Reading the interface of a minibinder for a bacterial MepB domain protein

Our starting design is a helical minibinder of 87 residues, and its target is a bacterial MepB domain containing protein. Nothing here was measured in a lab: every structure and every outcome is computed.

The target: MTNRPWDILGLAQAPVPEAESADYGAGRAELHGLRLVLRIARTTPTKIGQFFTVWKRPHPGAAIAPLDDGDAVDAVIVAVADGGRHGYFIFSRAVLLERGVMSRAGMGGKRALRVYAPWCVPASSQAQRTQRWQGACFVAAGDRSGLEKQLEKLPDGAG

The starting design: MTNSQKLAKAQKAMQEFAKNNKELYAETIKFIRVLEKFAIKVFEDPPNSKEELKQIKKAKKELRKINNKLFGGSKEVKELLEDFLKN

Co-folded model of the target and the binder:
Amino acid sequence: MTNRPWDILGLAQAPVPEAESADYGAGRAELHGLRLVLRIARTTPTKIGQFFTVWKRPHPGAAIAPLDDGDAVDAVIVAVADGGRHGYFIFSRAVLLERGVMSRAGMGGKRALRVYAPWCVPASSQAQRTQRWQGACFVAAGDRSGLEKQLEKLPDGAG
Amino acid sequence: MTNSQKLAKAQKAMQEFAKNNKELYAETIKFIRVLEKFAIKVFEDPPNSKEELKQIKKAKKELRKINNKLFGGSKEVKELLEDFLKN
């Protein structure tokens, strides 16, 4: 796990690495009581956008499953970079549930996600709709005000 | 039946076969991990080019080869894997 993409978060402790998705910089961290899943999205050779895995293994013998609404996850934060352009998607629990990335009581969900940073130009209407909702969660590198606004959208853990 | 349900069903049958054939347990776990990576590639990030489809076809061939080597004595495992791969 590299800490450099996560310096912007000001974490009190380095993220705890997750071995099974290490290709995507997988880690876990806490920020002001919020439980975060961290990923670095990767460019793939033949597709626009970037890709990362976002699954769990409930126990060593289990099949991989999407993150679930019963899991201790308040947000998934995804670092993206392409050439000199950098940024972050901050996907709150609420957004992940609304968009079907996080499962509900074990139903639905996704084990991986393709993200389209604002600089991507997807051709299909499906990818354009995806980019649109993801764009609402995007913060460009260096945009500290935007980062703070996205973090304010995350529910505090006090309920 | 969803693709996730087909995958889980195939994996459960492979694990059950491995319980009765302990010498295969480590290789069964390795195969299950390969199958999971394949499922993510095919179902969560569907192919949209000729090169990607060719890579998927090649991966399916390799998966069938490993399955026959490890589970050739189990009609159930073979059928469940084939049902999963037919998408």
């Amino acid at each position: 796990m590299t800490n450099r993409p996560w310096d912007i978060l000001g974490l009190a402790q380095a993220p705890v690495p997750e071995a099974e998705s290490a290709d995507y910089g997988a880690g876990r961290a806490e920020l002001h009581g919020l439980r975060l899943v961290l990923r670095i999205a990767r460019t793939t050779p033949t597709k626009i956008g970037q890709f990362f895995t976002v699954w769990k293994r409930p126990h060593p013998g289990a099949a991989i499953a999407p993150l679930d609404d019963g899991d201790a996850v308040d947000a998934v934060i995804v670092a993206v970079a392409d050439g000199g352009r950098h940024g972050y998607f901050i996907f709150s629990r609420a957004v992940l549930l609304e968009r079907g990335v996080m499962s509900r009581a074990g139903m639905g969900g996704k084990r991986a996600l393709r993200v389209y940073a604002p600089w991507c130009v997807p051709a299909s209407s499906q990818a354009q709709r995806t980019q649109r909702w993801q764009g609402a969660c995007f913060v460009a590198a260096g945009d500290r005000s935007g980062l703070e606004k996205q973090l304010e959208k995350l529910p505090d853990g006090a309920g | 039946m969803t693709n996730s349900q087909k995958l889980a069903k195939a994996q459960k049958a492979m694990q059950e076969f491995a319980k009765n054939n302990k010498e295969l347990y480590a290789e069964t776990i390795k195969f299950i991990r390969v199958l999971e990576k394949f499922a993510i590639k095919v179902f969560e990030d569907p192919p949209n080019s000729k090169e990607e489809l060719k890579q998927i076809k090649k991966a399916k061939k390799e998966l069938r080869k490993i399955n026959n080597k490890l589970f050739g004595g189990s009609k159930e495992v073979k059928e469940l894997l084939e049902d999963f791969l037919k998408n």

The binder's second helix lies across the target's surface. From it, R33 and E36 form salt bridges with the target's E20 and R57, I40 rests on the target's F51, T53 and I64, and E44 pairs with the target's R111. The following loop and third helix gather around the target's K47, while the first helix reaches the target's R111 and G61. This design is our first running best, and each round mutates whichever design holds that place.

Is E to M at position 44 predicted to make the binder hold more tightly or more loosely? Far more loosely. This second-helix glutamate pairs with the target's R111 and lies against A112, whereas the methionine variant cannot be placed reliably. Methionine offers neither charge nor a good hydrogen-bonding group, so the site may want a polar tip.

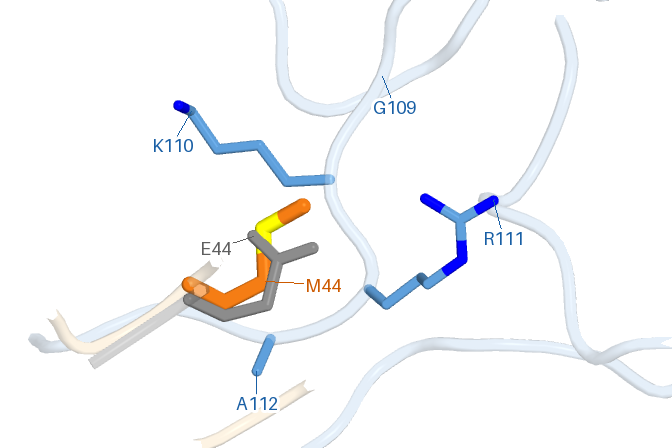
E to M at position 44 beside the target's K110, R111 and A112, with the old side chain gray, the new one orange and target residues blue. Here and below, any dashes link polar atoms that lie close in one sampled model; the discussion ignores those that don't recur across predictions.

Would E to Q at position 36 be preferred over the running best? No, the running best is predicted to bind far better. The glutamate pairs with the target's R57, touches I64 and hydrogen bonds to its backbone; with glutamine, no dependable pose emerges. Since the shape is nearly unchanged, the missing charge is the likely cause.

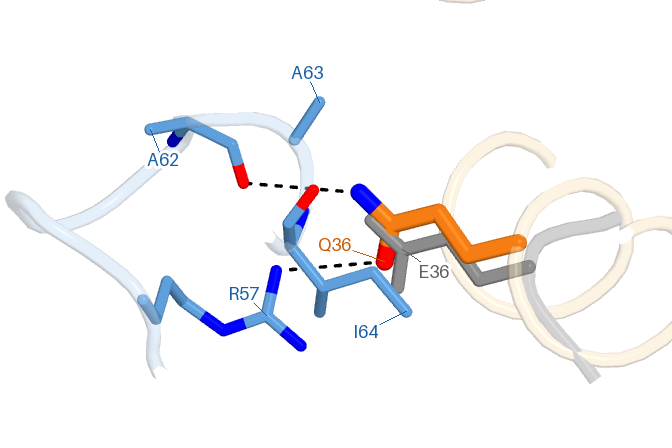
E to Q at position 36, near the target's R57 and I64.

Following R to D at position 33, P to W at position 46 and S to Y at position 49, how does the binder compare? Its predicted binding is far worse, and its placement uncertain. Aspartate puts a negative charge where R33 paired with the target's E20. In the binder's loop, tryptophan replaces a rigid proline whose backbone bonded to the target's K47, while S49 had no lasting contact. We cannot divide the blame.

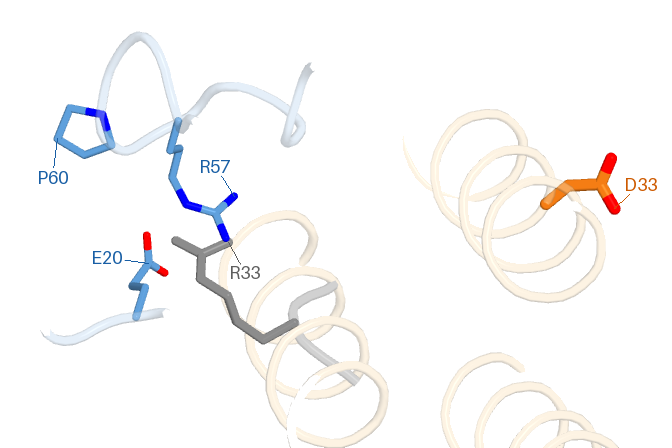
R to D at position 33, with the variant laid onto the earlier pose near the target's E20 and R57.

What would you expect E to F at position 44 to do to binding? Weaken it greatly, by prediction. No convincing complex replaces the one in which glutamate met the target's R111 and A112. An aromatic ring fares as methionine did, again suggesting that hydrophobic bulk alone is not enough here.

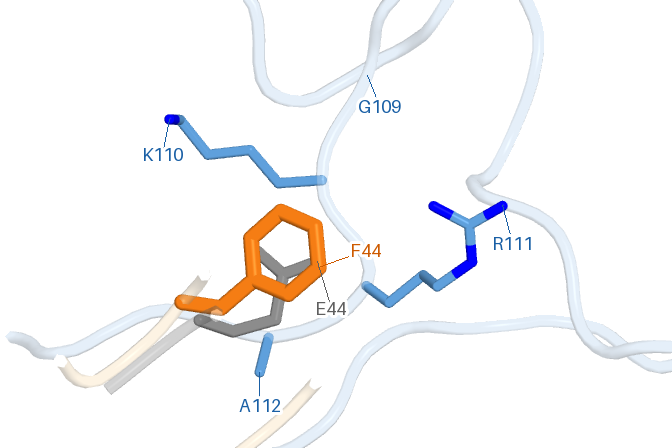
E to F at position 44, near the target's K110, R111 and A112.

Does Q to D at position 15 tighten or loosen the modelled binding? It loosens it a great deal. This first-helix glutamine hydrogen bonds to the backbone of the target's G61, and the aspartate variant finds no settled position. A negative charge may be unwelcome beside that loop, though the contacts do not establish why.

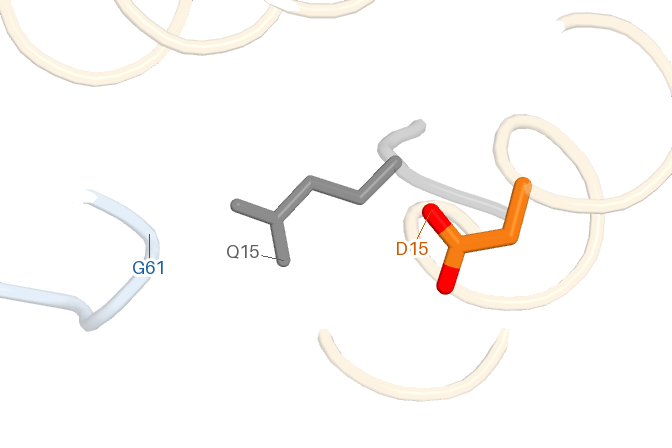
Q to D at position 15, with the variant laid onto the earlier pose near the target's G61.

Would E to K at position 27 engage the target better? No, the prediction favors the running best. Neither side chain makes steady contact from this second-helix position, yet the binder shifts. Its I29, I32 and F43 find the target's G61, A63 and F51, while the R33 salt bridge and the contact between I40 and F51 go. The charge reversal presumably acts indirectly.

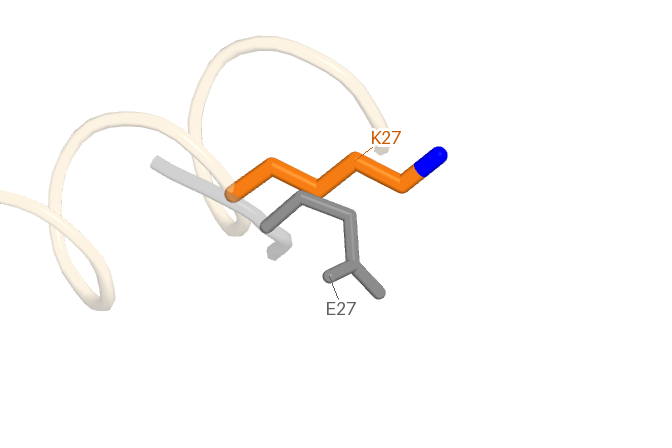
E to K at position 27, with the old binder laid onto the new pose and no target residue close enough to draw.

How does the binder fare after E to L at position 36? It is computed to bind far worse, with no trustworthy pose. Leucine could in principle lie against the target's I64, but it cannot reproduce the glutamate's salt bridge to R57, which again looks important.

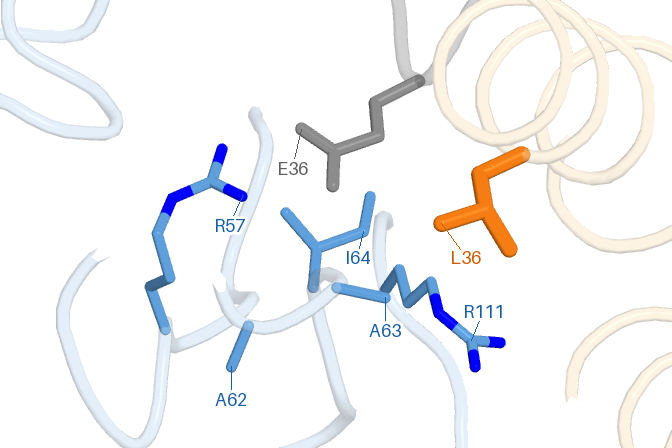
E to L at position 36, near the target's R57 and I64.

What might E to D at position 52 do to the strength of binding? The prediction is that it weakens it. On the third helix, aspartate keeps the hydrogen bond to the target's T46 but loses the salt bridge to K47, and a new bond from the binder's E44 to the backbone of R111 does not compensate. The charge is the same, so reach probably matters.

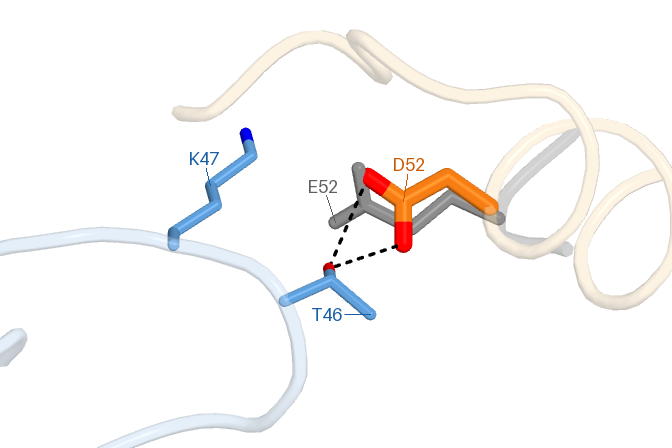
E to D at position 52, near the target's T46 and K47.

Take Q to K at position 15, D to W at position 45 and N to Q at position 48: is predicted binding tighter or looser? Much looser, and the pose becomes unreliable. Among the binder's original residues, Q15 bonded to the target's G61, N48 only brushed K47, and D45 touched F51 and paired with both K47 and R114. Removing that loop acid is a plausible cause, but this round does not isolate it.

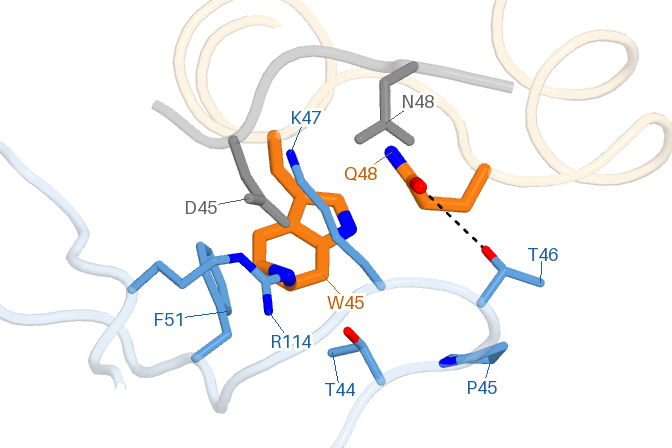
D to W at position 45 and N to Q at position 48, near the target's K47, F51 and R114.

Would Q to Y at position 15 be preferred for engaging the target? Yes, it is predicted to bind better, and it becomes the running best. Tyrosine gives up the hydrogen bond and only grazes the target's G61, so that bond is evidently dispensable. Elsewhere on the first helix, N3 bonds to the target's R111, S4 trades its bond to R111 for a packing contact, and Q11 meets A63. The gain may come from this resettling, since the ring's own contacts do not explain it.

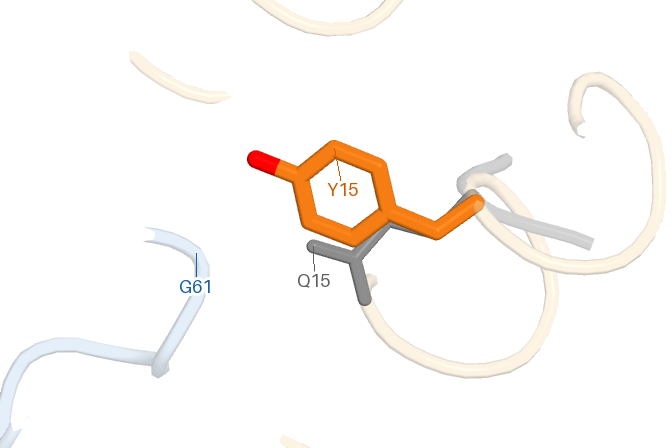
Q to Y at position 15, near the target's G61.

Following S to W at position 4, Y to Q at position 15 and E to Y at position 44, how does the binder compare? It binds better in the prediction, and we carry all these mutations forward. Tryptophan lays its broad ring against the target's I64 and R111, where serine touched R111 and bonded to the backbone of I64. Q15 regains its bond to G61. Y44 loses the salt bridge to R111 but adds contact with F51 and keeps a hydrogen bond to the backbone of R111, something phenylalanine's side chain could not supply. This round alone cannot assign the credit.

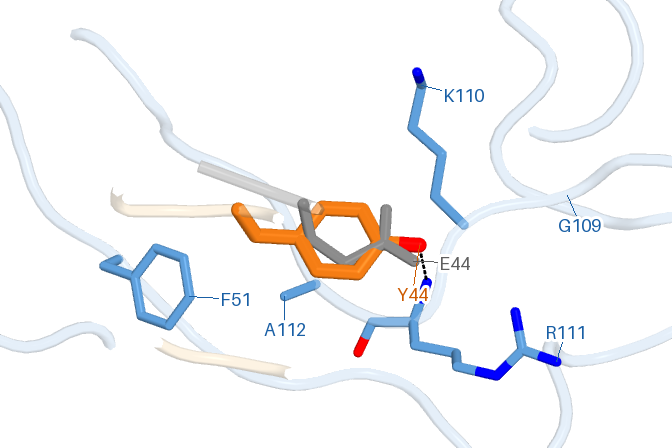
E to Y at position 44, near the target's F51, K110, R111 and A112.

What would you expect from K to I at position 37? Probably nothing: predicted binding is about the same, and the running best stays. This second-helix lysine only skims the target's D23, and isoleucine makes no lasting contact. Small rearrangements at the binder's R33 and E36 seem to balance out.

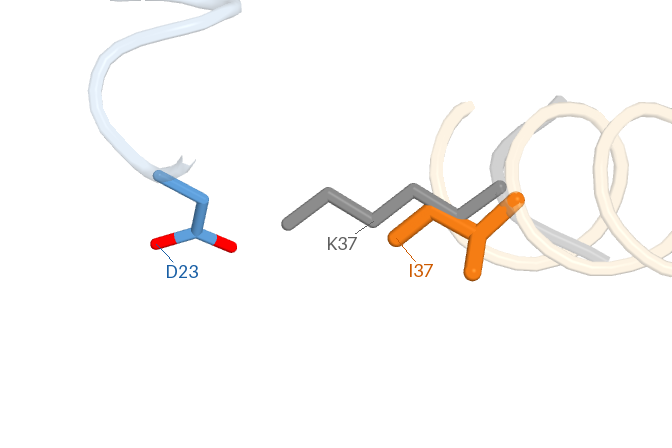
K to I at position 37, near the target's D23.

With E to M at position 36, should the binder hold more tightly or more loosely? Far more loosely, the prediction says, with no credible pose. Methionine is long and flexible enough to replace glutamate against the target's I64, but like glutamine and leucine it has no charge to offer R57.

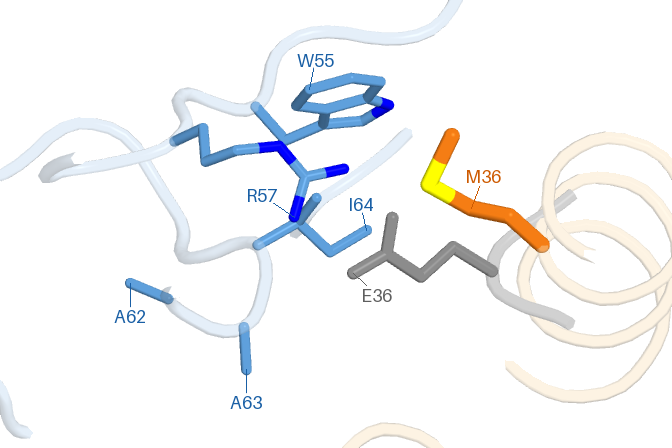
E to M at position 36, near the target's W55, R57 and I64.

Would Y to W at position 44, D to E at position 45 and E to R at position 52 be preferred over the running best? No, their predicted binding is far worse. The binder shifts, and W44 leaves the target's K110 and R111 for L113 and R114. E45 keeps the salt bridge to K47 but loses R114 and F51, while R52 loses even the glutamate's faint touch on T46. Extra bulk and a positive charge near this basic patch could each contribute.

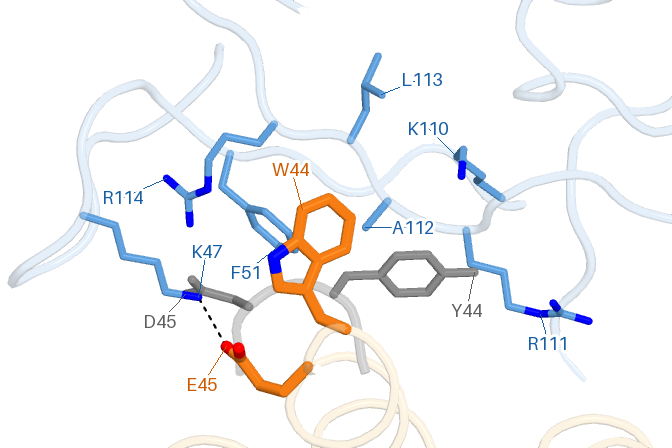
Y to W at position 44 and D to E at position 45, near the target's K47, F51, R111 and R114.

And how does the binder compare after Y to E at position 44? It is predicted to bind better, and becomes the running best. Glutamate gives up the target's F51 but keeps the contacts with K110, R111 and A112, including the backbone hydrogen bond. The binder's E52 also recovers its salt bridge to K47. E44 shows no salt bridge of its own here, so its advantage may lie in a slimmer polar side chain that suits the positive surroundings.

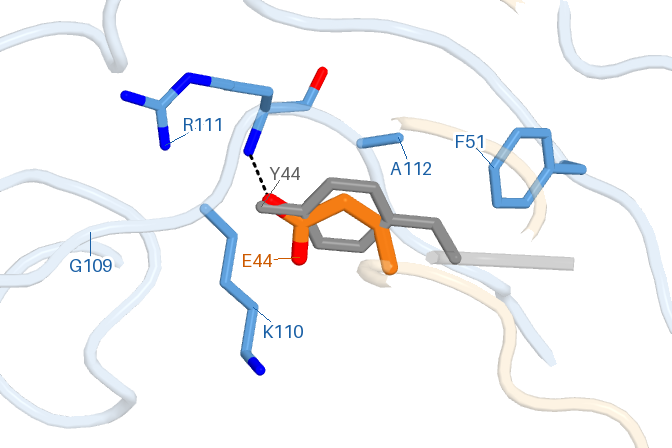
Y to E at position 44, near the target's F51, K110, R111 and A112.

That gives us the best design overall: MTNWQKLAKAQKAMQEFAKNNKELYAETIKFIRVLEKFAIKVFEDPPNSKEELKQIKKAKKELRKINNKLFGGSKEVKELLEDFLKN

It is predicted to bind far better than the start, in a confidently modelled pose. Positions 15 and 44 have returned to their original residues, so the only difference is S to W at position 4. That comparison isolates the tryptophan, whose benefit probably comes from covering the target's I64 and R111.

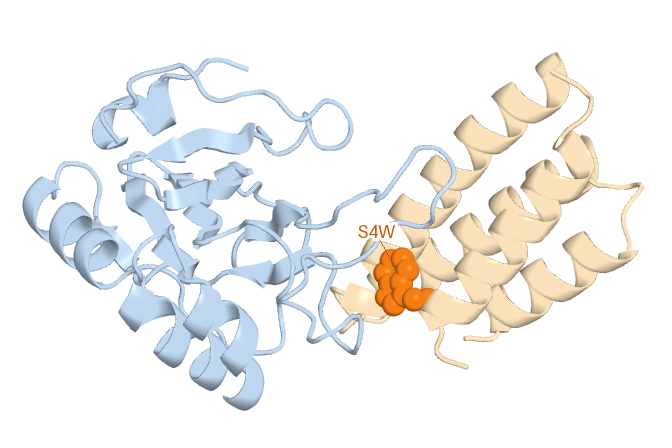
The final complex, with the target pale blue, the binder pale orange and the side chain that differs from the start as orange spheres.

So what does this target want from a binder? The predictions favor tryptophan at position 4 and acids facing the target's basic residues: glutamate at 36 for R57, glutamate at 44 beside K110 and R111, and glutamate at 52, long enough to reach K47. They also support keeping D45 by the target's K47 and R114, R33 by E20, and P46 in the loop, although these were changed only alongside other mutations. I40, never mutated, supplies a hydrophobic center against the target's F51, T53, W55 and I64. Position 15 accepts neutral glutamine or tyrosine, and position 37 tolerates isoleucine. The predictions disfavor uncharged residues at 36, purely hydrophobic ones at 44, aspartate at 15 or 52, and lysine at 27, even though that position makes no steady contact with the target.